Changing a minibinder against arsenate reductase

The target is arsenate reductase from Bacteroidota, possibly a single domain of it: MHLRNEELTLLYNANNSRDRQTLAMAMTITSHINKQEVNSVNISGTMFRLMVDRLQTDPKRLLNKADLEYQRIHRGSEYNTAIWLEAIKRRPELLRAPVAMYRGKAIICDTPTSIFRLVGPASATA

The starting design is a minibinder of 90 residues: NDDDDDDEEERRRLRLLRFVLRRFKRGVKRFAKKKLNPDTREEVKKTVIHRLDEILEELDDDDDDEEKIERLEKKAAAAARDLVKILEKQ

Structure prediction before any mutation:
């Protein structure tokens, strides 16, 4: 799977109210949304590395520090695509969702309105 | 640890919030016009748009501090929740 510049790809948890709010915000940006529900998505190692690269920040930010699997990963390893991806597949809550990717940028949506940083000036994503 | 650095950071955060909320308001107006019936569109205008306008007006005041930023971010999140609630009824 690869990302298309004309699509907004949203990794989100459909059971989470905040994530559904973020999807609603994405709909106000574009009608071309690639919805990827974290409990059913199959993320390839190549896609995961691309996501990490586009965030342009410490990849540990992708991990939910409050999750019990965070301590296991942190204790035994530095960033490793295969280890992290396998852990996320076991517990999707380990991923700090929602993650949005649009026009070559990626952000972690800490709030539902964070998604608008994808369509602002470059300093907005910092 | 310069006090000027803290003031500039707060101004930067306010500029970003204003930008985000203007984009949010524009997007909501466009979405409502294209996708919502007139009754639902009026509900969005009276609630979501109205709240965004109030937040944007407060951002224009000269009173810039951390508590103002946090309060307005919470109000913006509430506007997003209101929009979702309206859409779920439809």
């Amino acid at each position: 799977m690869h990302l298309r510049n004309e699509e907004l790809t949203l990794l989100y948890n459909a059971n989470n109210s905040r994530d559904r709010q973020t999807l609603a915000m994405a709909m106000t940006i574009t009608s071309h949304i690639n919805k990827q529900e974290v409990n059913s998505v199959n993320i390839s190692g190549t896609m995961f590395r691309l996501m990490v690269d586009r965030l342009q920040t410490d990849p540990k930010r992708l991990l939910n520090k409050a999750d019990l699997e965070y301590q296991r990963i942190h204790r035994g390893s530095e960033y490793n695509t295969a280890i992290w991806l396998e852990a996320i597949k076991r517990r999707p809550e380990l991923l700090r969702a929602p993650v949005a990717m649009y026009r070559g940028k990626a952000i972690i949506c800490d709030t539902p309105t964070s998604i608008f940083r994808l369509v602002g000036p470059a300093s907005a994503t910092a | 640890n310069d006090d000027d650095d803290d003031d500039e950071e707060e101004r930067r955060r306010l500029r970003l919030l204003r930008f985000v909320l203007r984009r949010f308001k524009r997007g909501v107006k466009r979405f409502a016009k294209k996708k919502l019936n007139p009754d639902t569109r009026e509900e969005v205008k009276k609630t979501v748009i109205h709240r965004l306008d109030e937040i944007l007006e407060e951002l224009d005041d000269d009173d810039d501090d951390e508590e103002k930023i946090e309060r307005l971010e919470k109000k913006a999140a509430a506007a997003a929740r209101d929009l979702v609630k309206i859409l779920e009824k439809q």

The site is mostly helical and draws on two stretches of the target, Arg18 to Ser31 and the region from Thr111 onward. At the start, binder helix 1 lies across target Met25, Met27, Thr113, Phe116 and their neighbours, while binder helix 3 meets Arg20, Gln21 and Met25. Every structure and outcome here is computed, and nothing has been measured. Each mutant is made from the best design so far, called the template, and compared with it.

Binder Ala77, in helix 3, grazes target Gln21. Is predicted binding gained or reduced with Ala77Asp?

Result: Gained. The aspartate lightly touches target Thr111 and Thr113, contacts too faint to explain the gain. Asp77 joins the template.

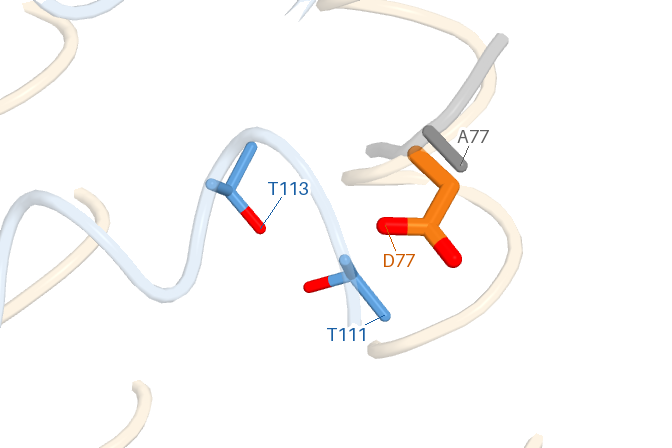
Ala77Asp beside target Thr111 and Thr113, with the old side chain gray, the new one orange and target residues blue. In every panel, a dashed line is a polar contact in that particular model; the description keeps to bonds found in a majority of the models.

Binder Val84, also in helix 3, rests against target Gln21. How would Val84Asn change the modelled interaction?

Result: It would strengthen it greatly. Asparagine keeps Gln21 and adds target Ala24, and binder Glu88 regains a salt bridge to target Arg20 seen in the starting design. An amide probably suits this polar edge better than a branched hydrocarbon. Asn84 is carried forward.

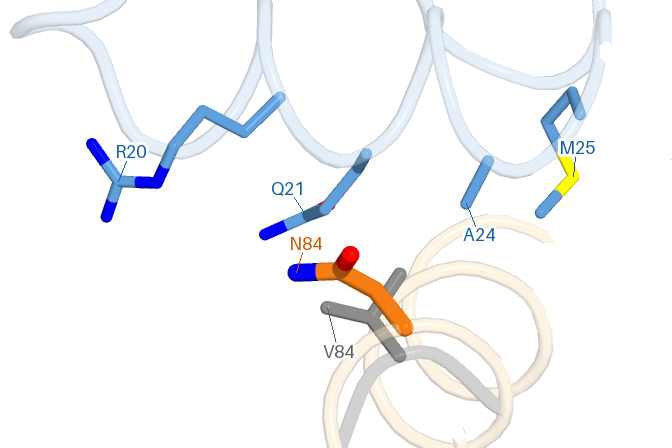
Val84Asn with target Arg20, Gln21, Ala24 and Met25.

Binder Ala79, in helix 3, has no lasting contact with the target. Is the Ala79Ile mutant expected to hold on as well as the template?

Result: Yes, about as well. Isoleucine makes no lasting contact either, so its extra bulk seems to go unused. Ala79 stays.

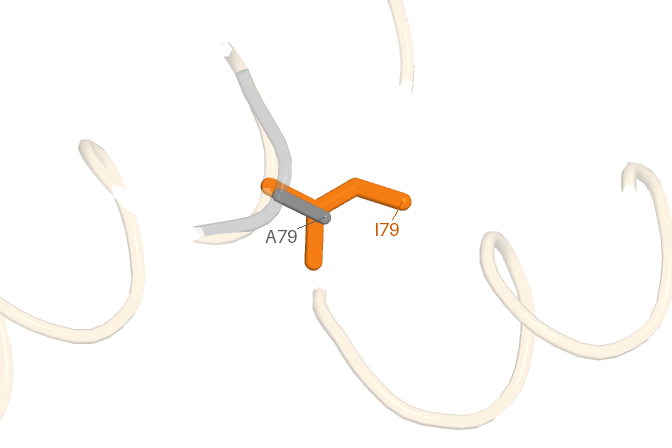
Ala79Ile, with no target residue near enough to draw.

Binder Phe24, in helix 1, sits against target Met25, Thr113 and Phe116. In which direction does Phe24Leu push predicted binding?

Result: Sharply downward. Leucine keeps Met25 and Phe116 but misses Thr113, and binder Phe31 loses its contact with target Thr28. The broad ring probably fills this space in a way leucine cannot. Phe24 stays.

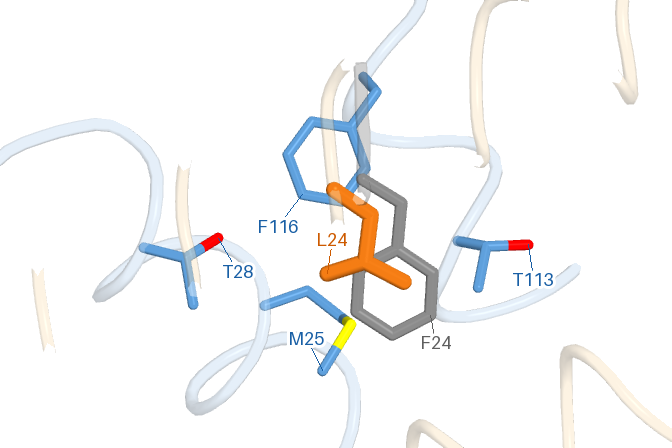
Phe24Leu among target Met25, Thr28, Thr113 and Phe116.

In helix 1, binder Phe19 brushes target Phe116, Arg117, Val119 and Gly120, and binder Val28 brushes target Thr28. Is the mutant with Phe19Trp and Val28Leu predicted to be a tighter or a looser binder?

Result: Tighter. Tryptophan lies firmly across target Phe116, Val119, Gly120 and Pro121, and leucine settles against Thr28, although binder Arg30 loses a hydrogen bond to the Thr28 backbone. Both larger side chains plausibly close gaps, but this mutant cannot divide the credit. Both enter the template.

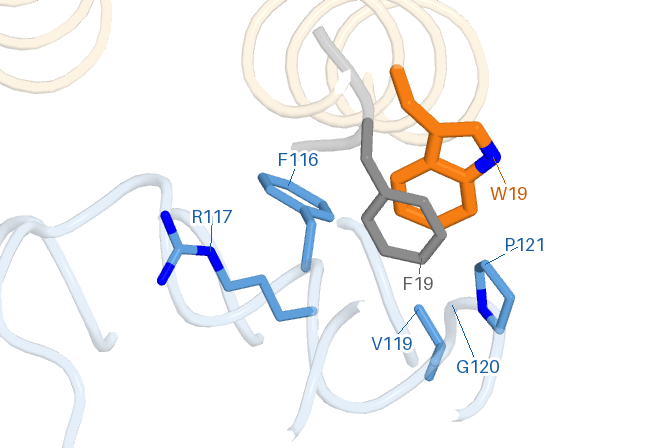
Phe19Trp with target Phe116, Arg117, Val119, Gly120 and Pro121.

Binder Arg81, in helix 3, leans on target Gln21. Does the Arg81Lys mutant retain less predicted affinity than the template?

Result: No, it retains about the same. Lysine, also long and positive, makes the same contact, so arginine's particular head group appears unnecessary. The template keeps Arg81.

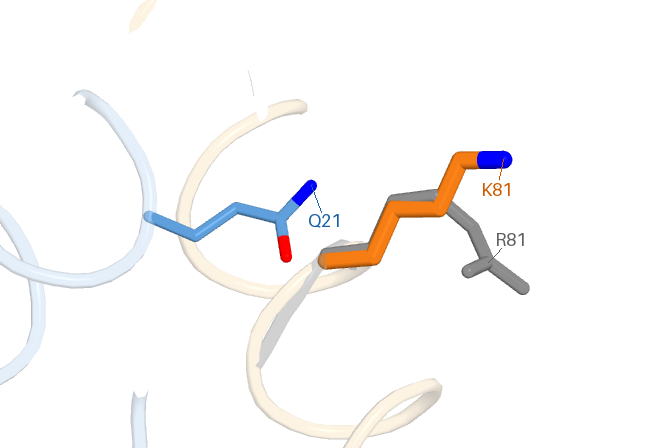
Arg81Lys next to target Gln21.

In the current template, binder Asn84 touches target Arg20, Gln21 and Ala24. Is computed binding gained or reduced with Asn84Gly?

Result: Reduced. Glycine only skims Ala24, and binder Leu87 comes away from target Met27, though binder Asp77 gains contact with Thr111. Removing the side chain likely leaves this edge unfilled, and glycine may also loosen the helix. Asn84 stays.

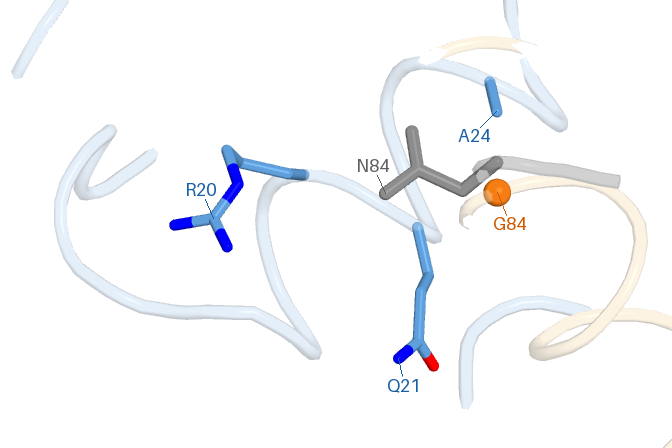
Asn84Gly with target Arg20, Gln21 and Ala24.

Binder Leu16, in helix 1, just reaches target Arg117. How would Leu16Arg change the predicted interaction?

Result: It likely wouldn't change it. The arginine forms a hydrogen bond to the backbone of target Ala126 but brings its positive charge near Arg117. The two effects may cancel, or this rim position may matter little. Leu16 stays.

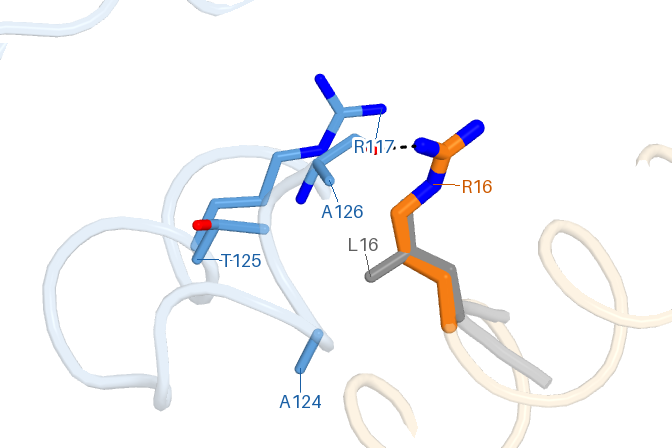
Leu16Arg near target Arg117, Ala124, Thr125 and Ala126.

Binder Asp39, in helix 2, has no regular target contact, and Leu16 still grazes target Arg117. With Leu16Arg and Asp39Lys together, is the mutant expected to hold on as well as before?

Result: Yes, about as well. Arg16 again bonds to the Ala126 backbone while sitting near Arg117. Lys39 stays clear of the target, which probably explains why reversing that charge adds nothing. Neither change is kept.

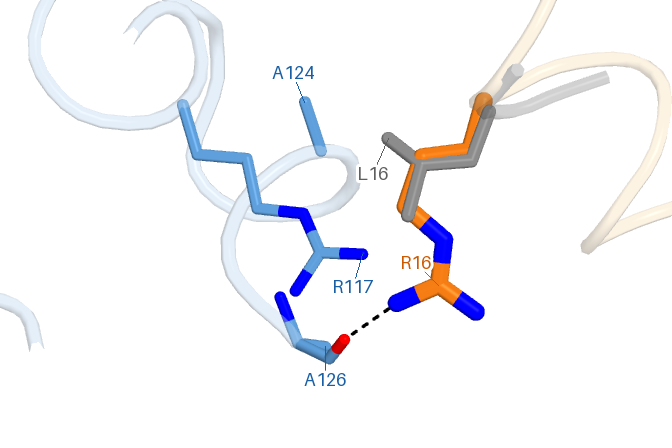
Leu16Arg near target Arg117, Ala124 and Ala126.

Binder Phe24 bridges target Met25, Thr113 and Phe116. In which direction does Phe24Thr push modelled binding?

Result: Far downward. Threonine reaches only Phe116. Binder Trp19 also loses target Phe116, and binder Asn84 loses Ala24. A small polar side chain seems to leave this largely nonpolar patch underfilled, disturbing contacts on both helices. The template is unchanged.

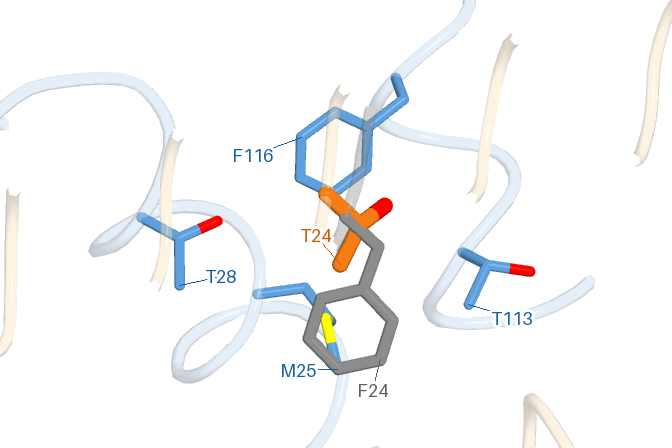
Phe24Thr among target Met25, Thr28, Thr113 and Phe116.

Binder Leu28 presses against target Thr28. Is the Leu28Ile mutant a tighter or a looser binder in the prediction?

Result: Looser. Isoleucine makes only glancing contact with Thr28, as valine did. Both branch close to the backbone, whereas leucine carries its bulk farther out, which probably lets it meet the target. Leu28 stays.

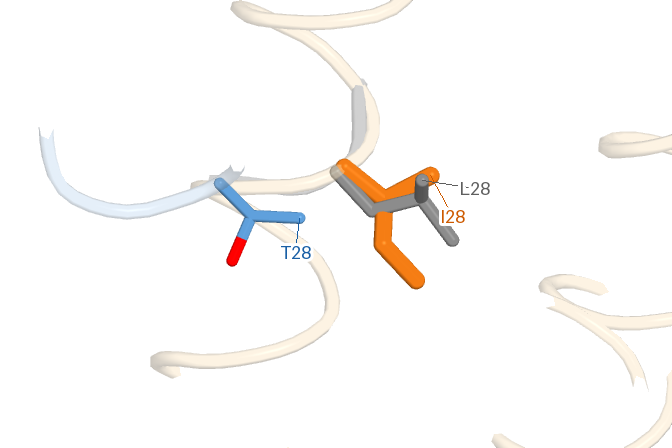
Leu28Ile beside target Thr28.

In helix 1, binder Gly27 grazes target Thr28, and Phe24 meets Met25, Thr113 and Phe116. Does the mutant with Phe24Val and Gly27Thr retain less predicted affinity?

Result: Yes, it retains less. Valine keeps the ring's partners, and threonine meets target Thr28 and Phe116. Binder Trp19 gains Ala124 and Leu21 gains Thr113, but binder Trp19 and Val20 lose Phe116, and Arg23 loses Val119. The drop is smaller than with the other Phe24 changes. Threonine may partly fill the vacated space, though neither change is tested alone. Both are dropped.

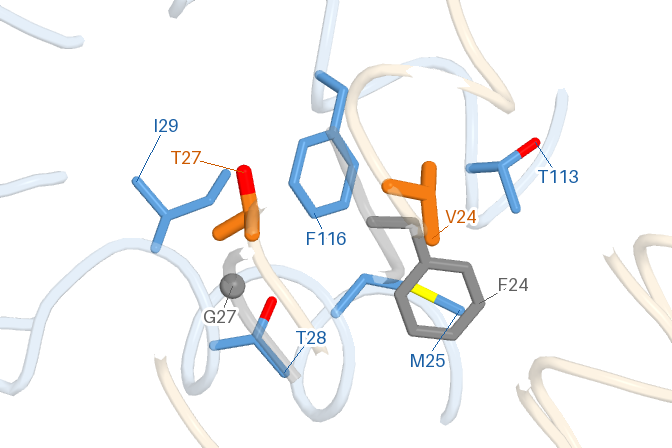
Phe24Val and Gly27Thr with target Met25, Thr28, Ile29, Thr113 and Phe116.

Binder Ala76, in helix 3, lightly touches target Thr113. Is predicted binding gained or reduced with Ala76Gly?

Result: Neither; it is essentially unchanged. Glycine keeps the faint contact, while binder Asp77 gains target Thr111 and binder Ala80 loses Pro112. The methyl group apparently contributes little. Ala76 stays.

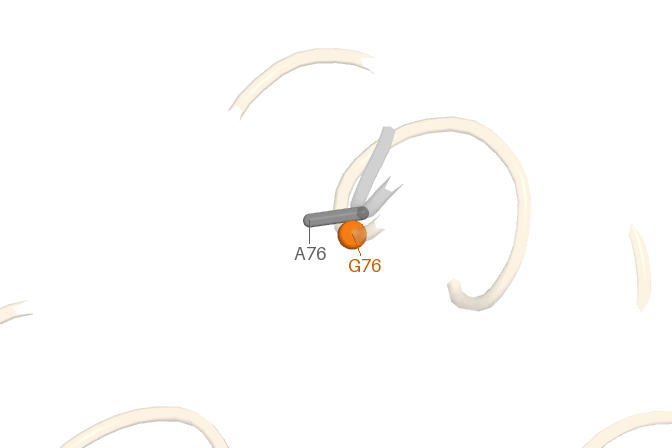
Ala76Gly, with no target residue close enough to be shown.

Binder Leu83, in helix 3, rests on target Met25. How would Leu83Phe change the computed interaction?

Result: It likely wouldn't change it. The ring covers target Ala24, Met25 and Thr28, but binder Leu28 loses its hold on Thr28. One contact seems to be traded for another. Leu83 stays.

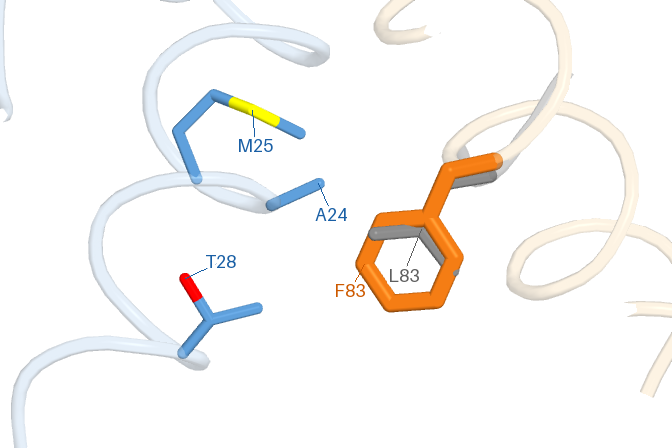
Leu83Phe with target Ala24, Met25 and Thr28.

Binder Arg81 lies against target Gln21. Is the Arg81Gln mutant predicted to hold on as well as the template?

Result: Yes, about as well. Neutral glutamine keeps the Gln21 contact, as lysine did, suggesting that this position needs no positive charge. Arg81 is retained.

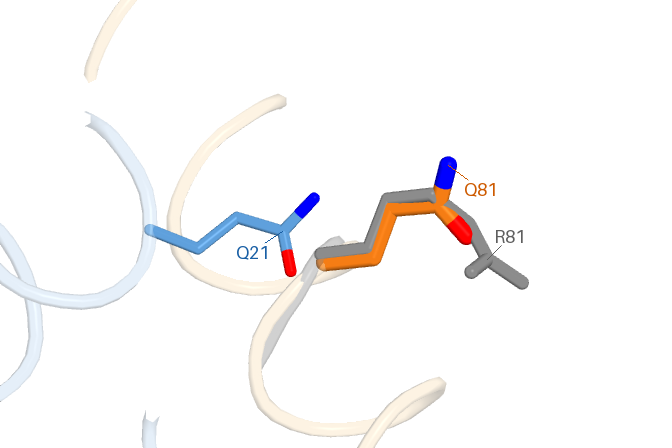
Arg81Gln next to target Gln21.

In the current template, binder Asp77 forms a salt bridge with target Arg18. In which direction does Asp77Ala push predicted binding?

Result: Nowhere; it stays about level. Alanine gives up the bridge and merely brushes Gln21. This reverses the first change without erasing any clear gain, so aspartate's benefit may depend on the surrounding residues, or may be less secure than it first looked. Asp77 remains.

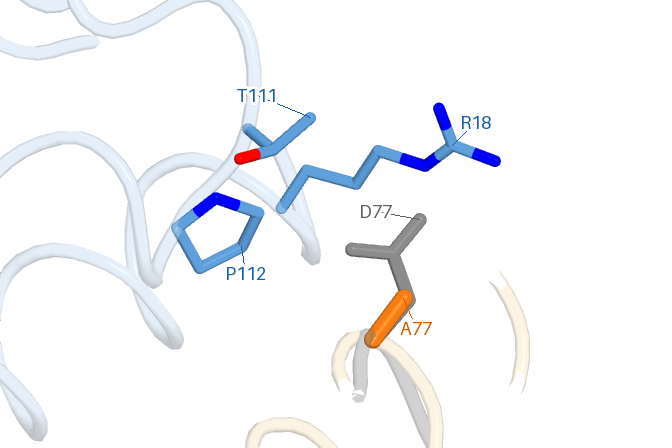
Asp77Ala with target Arg18, Thr111 and Pro112.

In helix 1, binder Val20 sits on target Thr113 and Phe116, and binder Lys35 skims Ser31. Is the mutant with Val20Ile and Lys35Gln expected to bind more tightly or more loosely?

Result: Neither; its predicted affinity roughly matches the template's. Isoleucine keeps valine's partners, and glutamine has no lasting target contact. A similar nonpolar side chain and the loss of a marginal contact both appear tolerable. Neither change is kept.

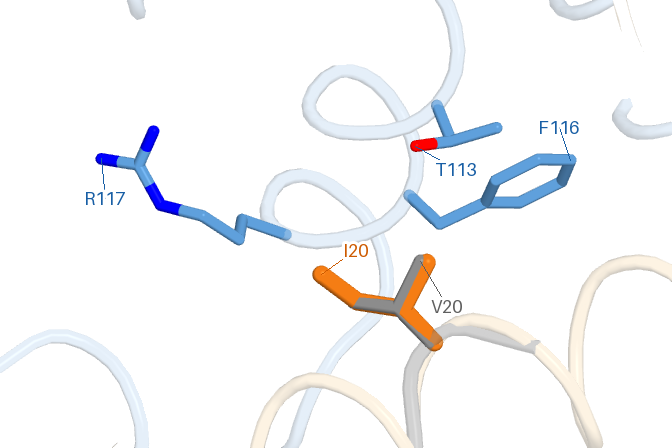
Val20Ile with target Thr113, Phe116 and Arg117.

Binder Ala80, in helix 3, nestles against target Met25 and Pro112. Does the Ala80Leu mutant retain less predicted affinity than the template?

Result: Yes, far less. The mutant cannot be placed on the target with confidence, so its contacts are uncertain. The helix probably approaches too closely here to leave room for leucine. Ala80 stays.

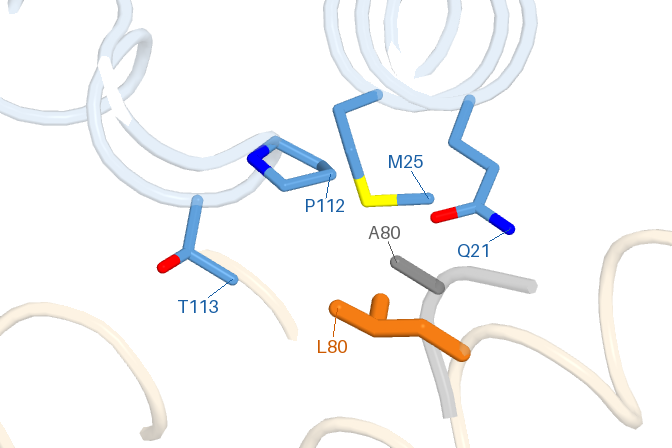
Ala80Leu with target Gln21, Met25, Pro112 and Thr113.

Binder Asp77 pairs with the positive charge of target Arg18. Is modelled binding gained or reduced with Asp77Glu?

Result: Neither; it is about the same. The longer acid loses the salt bridge and only grazes target Gln21 and Pro112. As with alanine, the bridge appears dispensable in this template. Asp77 stays.

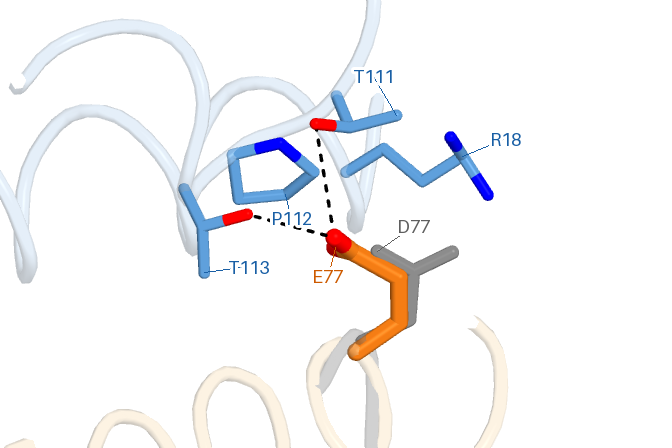
Asp77Glu with target Arg18, Thr111, Pro112 and Thr113.

The best design overall is the template reached at the fifth mutant, carrying Phe19Trp, Val28Leu, Ala77Asp and Val84Asn. It is predicted to bind far better than the start, and its interface is modelled with confidence.

Its sequence is: NDDDDDDEEERRRLRLLRWVLRRFKRGLKRFAKKKLNPDTREEVKKTVIHRLDEILEELDDDDDDEEKIERLEKKADAAARDLNKILEKQ

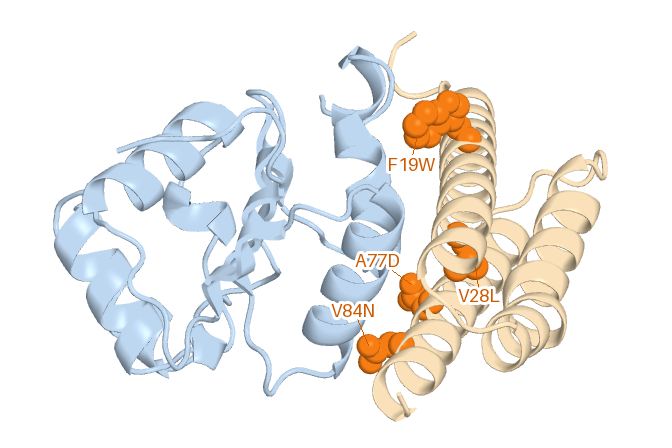
The whole final complex, with the target pale blue, the binder pale orange and the side chains that differ from the start as orange spheres.

On binder helix 1, the predictions favor well-fitted nonpolar side chains. Position 24 does best with phenylalanine spanning target Met25, Thr113 and Phe116, and position 28 with leucine reaching target Thr28. Tryptophan at 19, over target Phe116 and Val119 to Pro121, is favored together with that leucine, though it is never tested alone. Binder Val20, Arg23 and Phe31 complete this face.

On helix 3, the predictions favor a small alanine at 80, against target Met25 and Pro112, and a polar asparagine at 84, by target Arg20, Gln21 and Ala24. Binder Leu83 and Leu87 cover the target's Met25 and Met27. Binder Glu88 and Asp77 pair with target Arg20 and Arg18, although the Asp77 bridge looks optional. Binder positions 16, 76, 79, 81 and 83 tolerate the changes tried without benefiting. The predictions argue against shrinking Phe24, branching near the backbone at 28, valine or glycine at 84, and bulk at 80.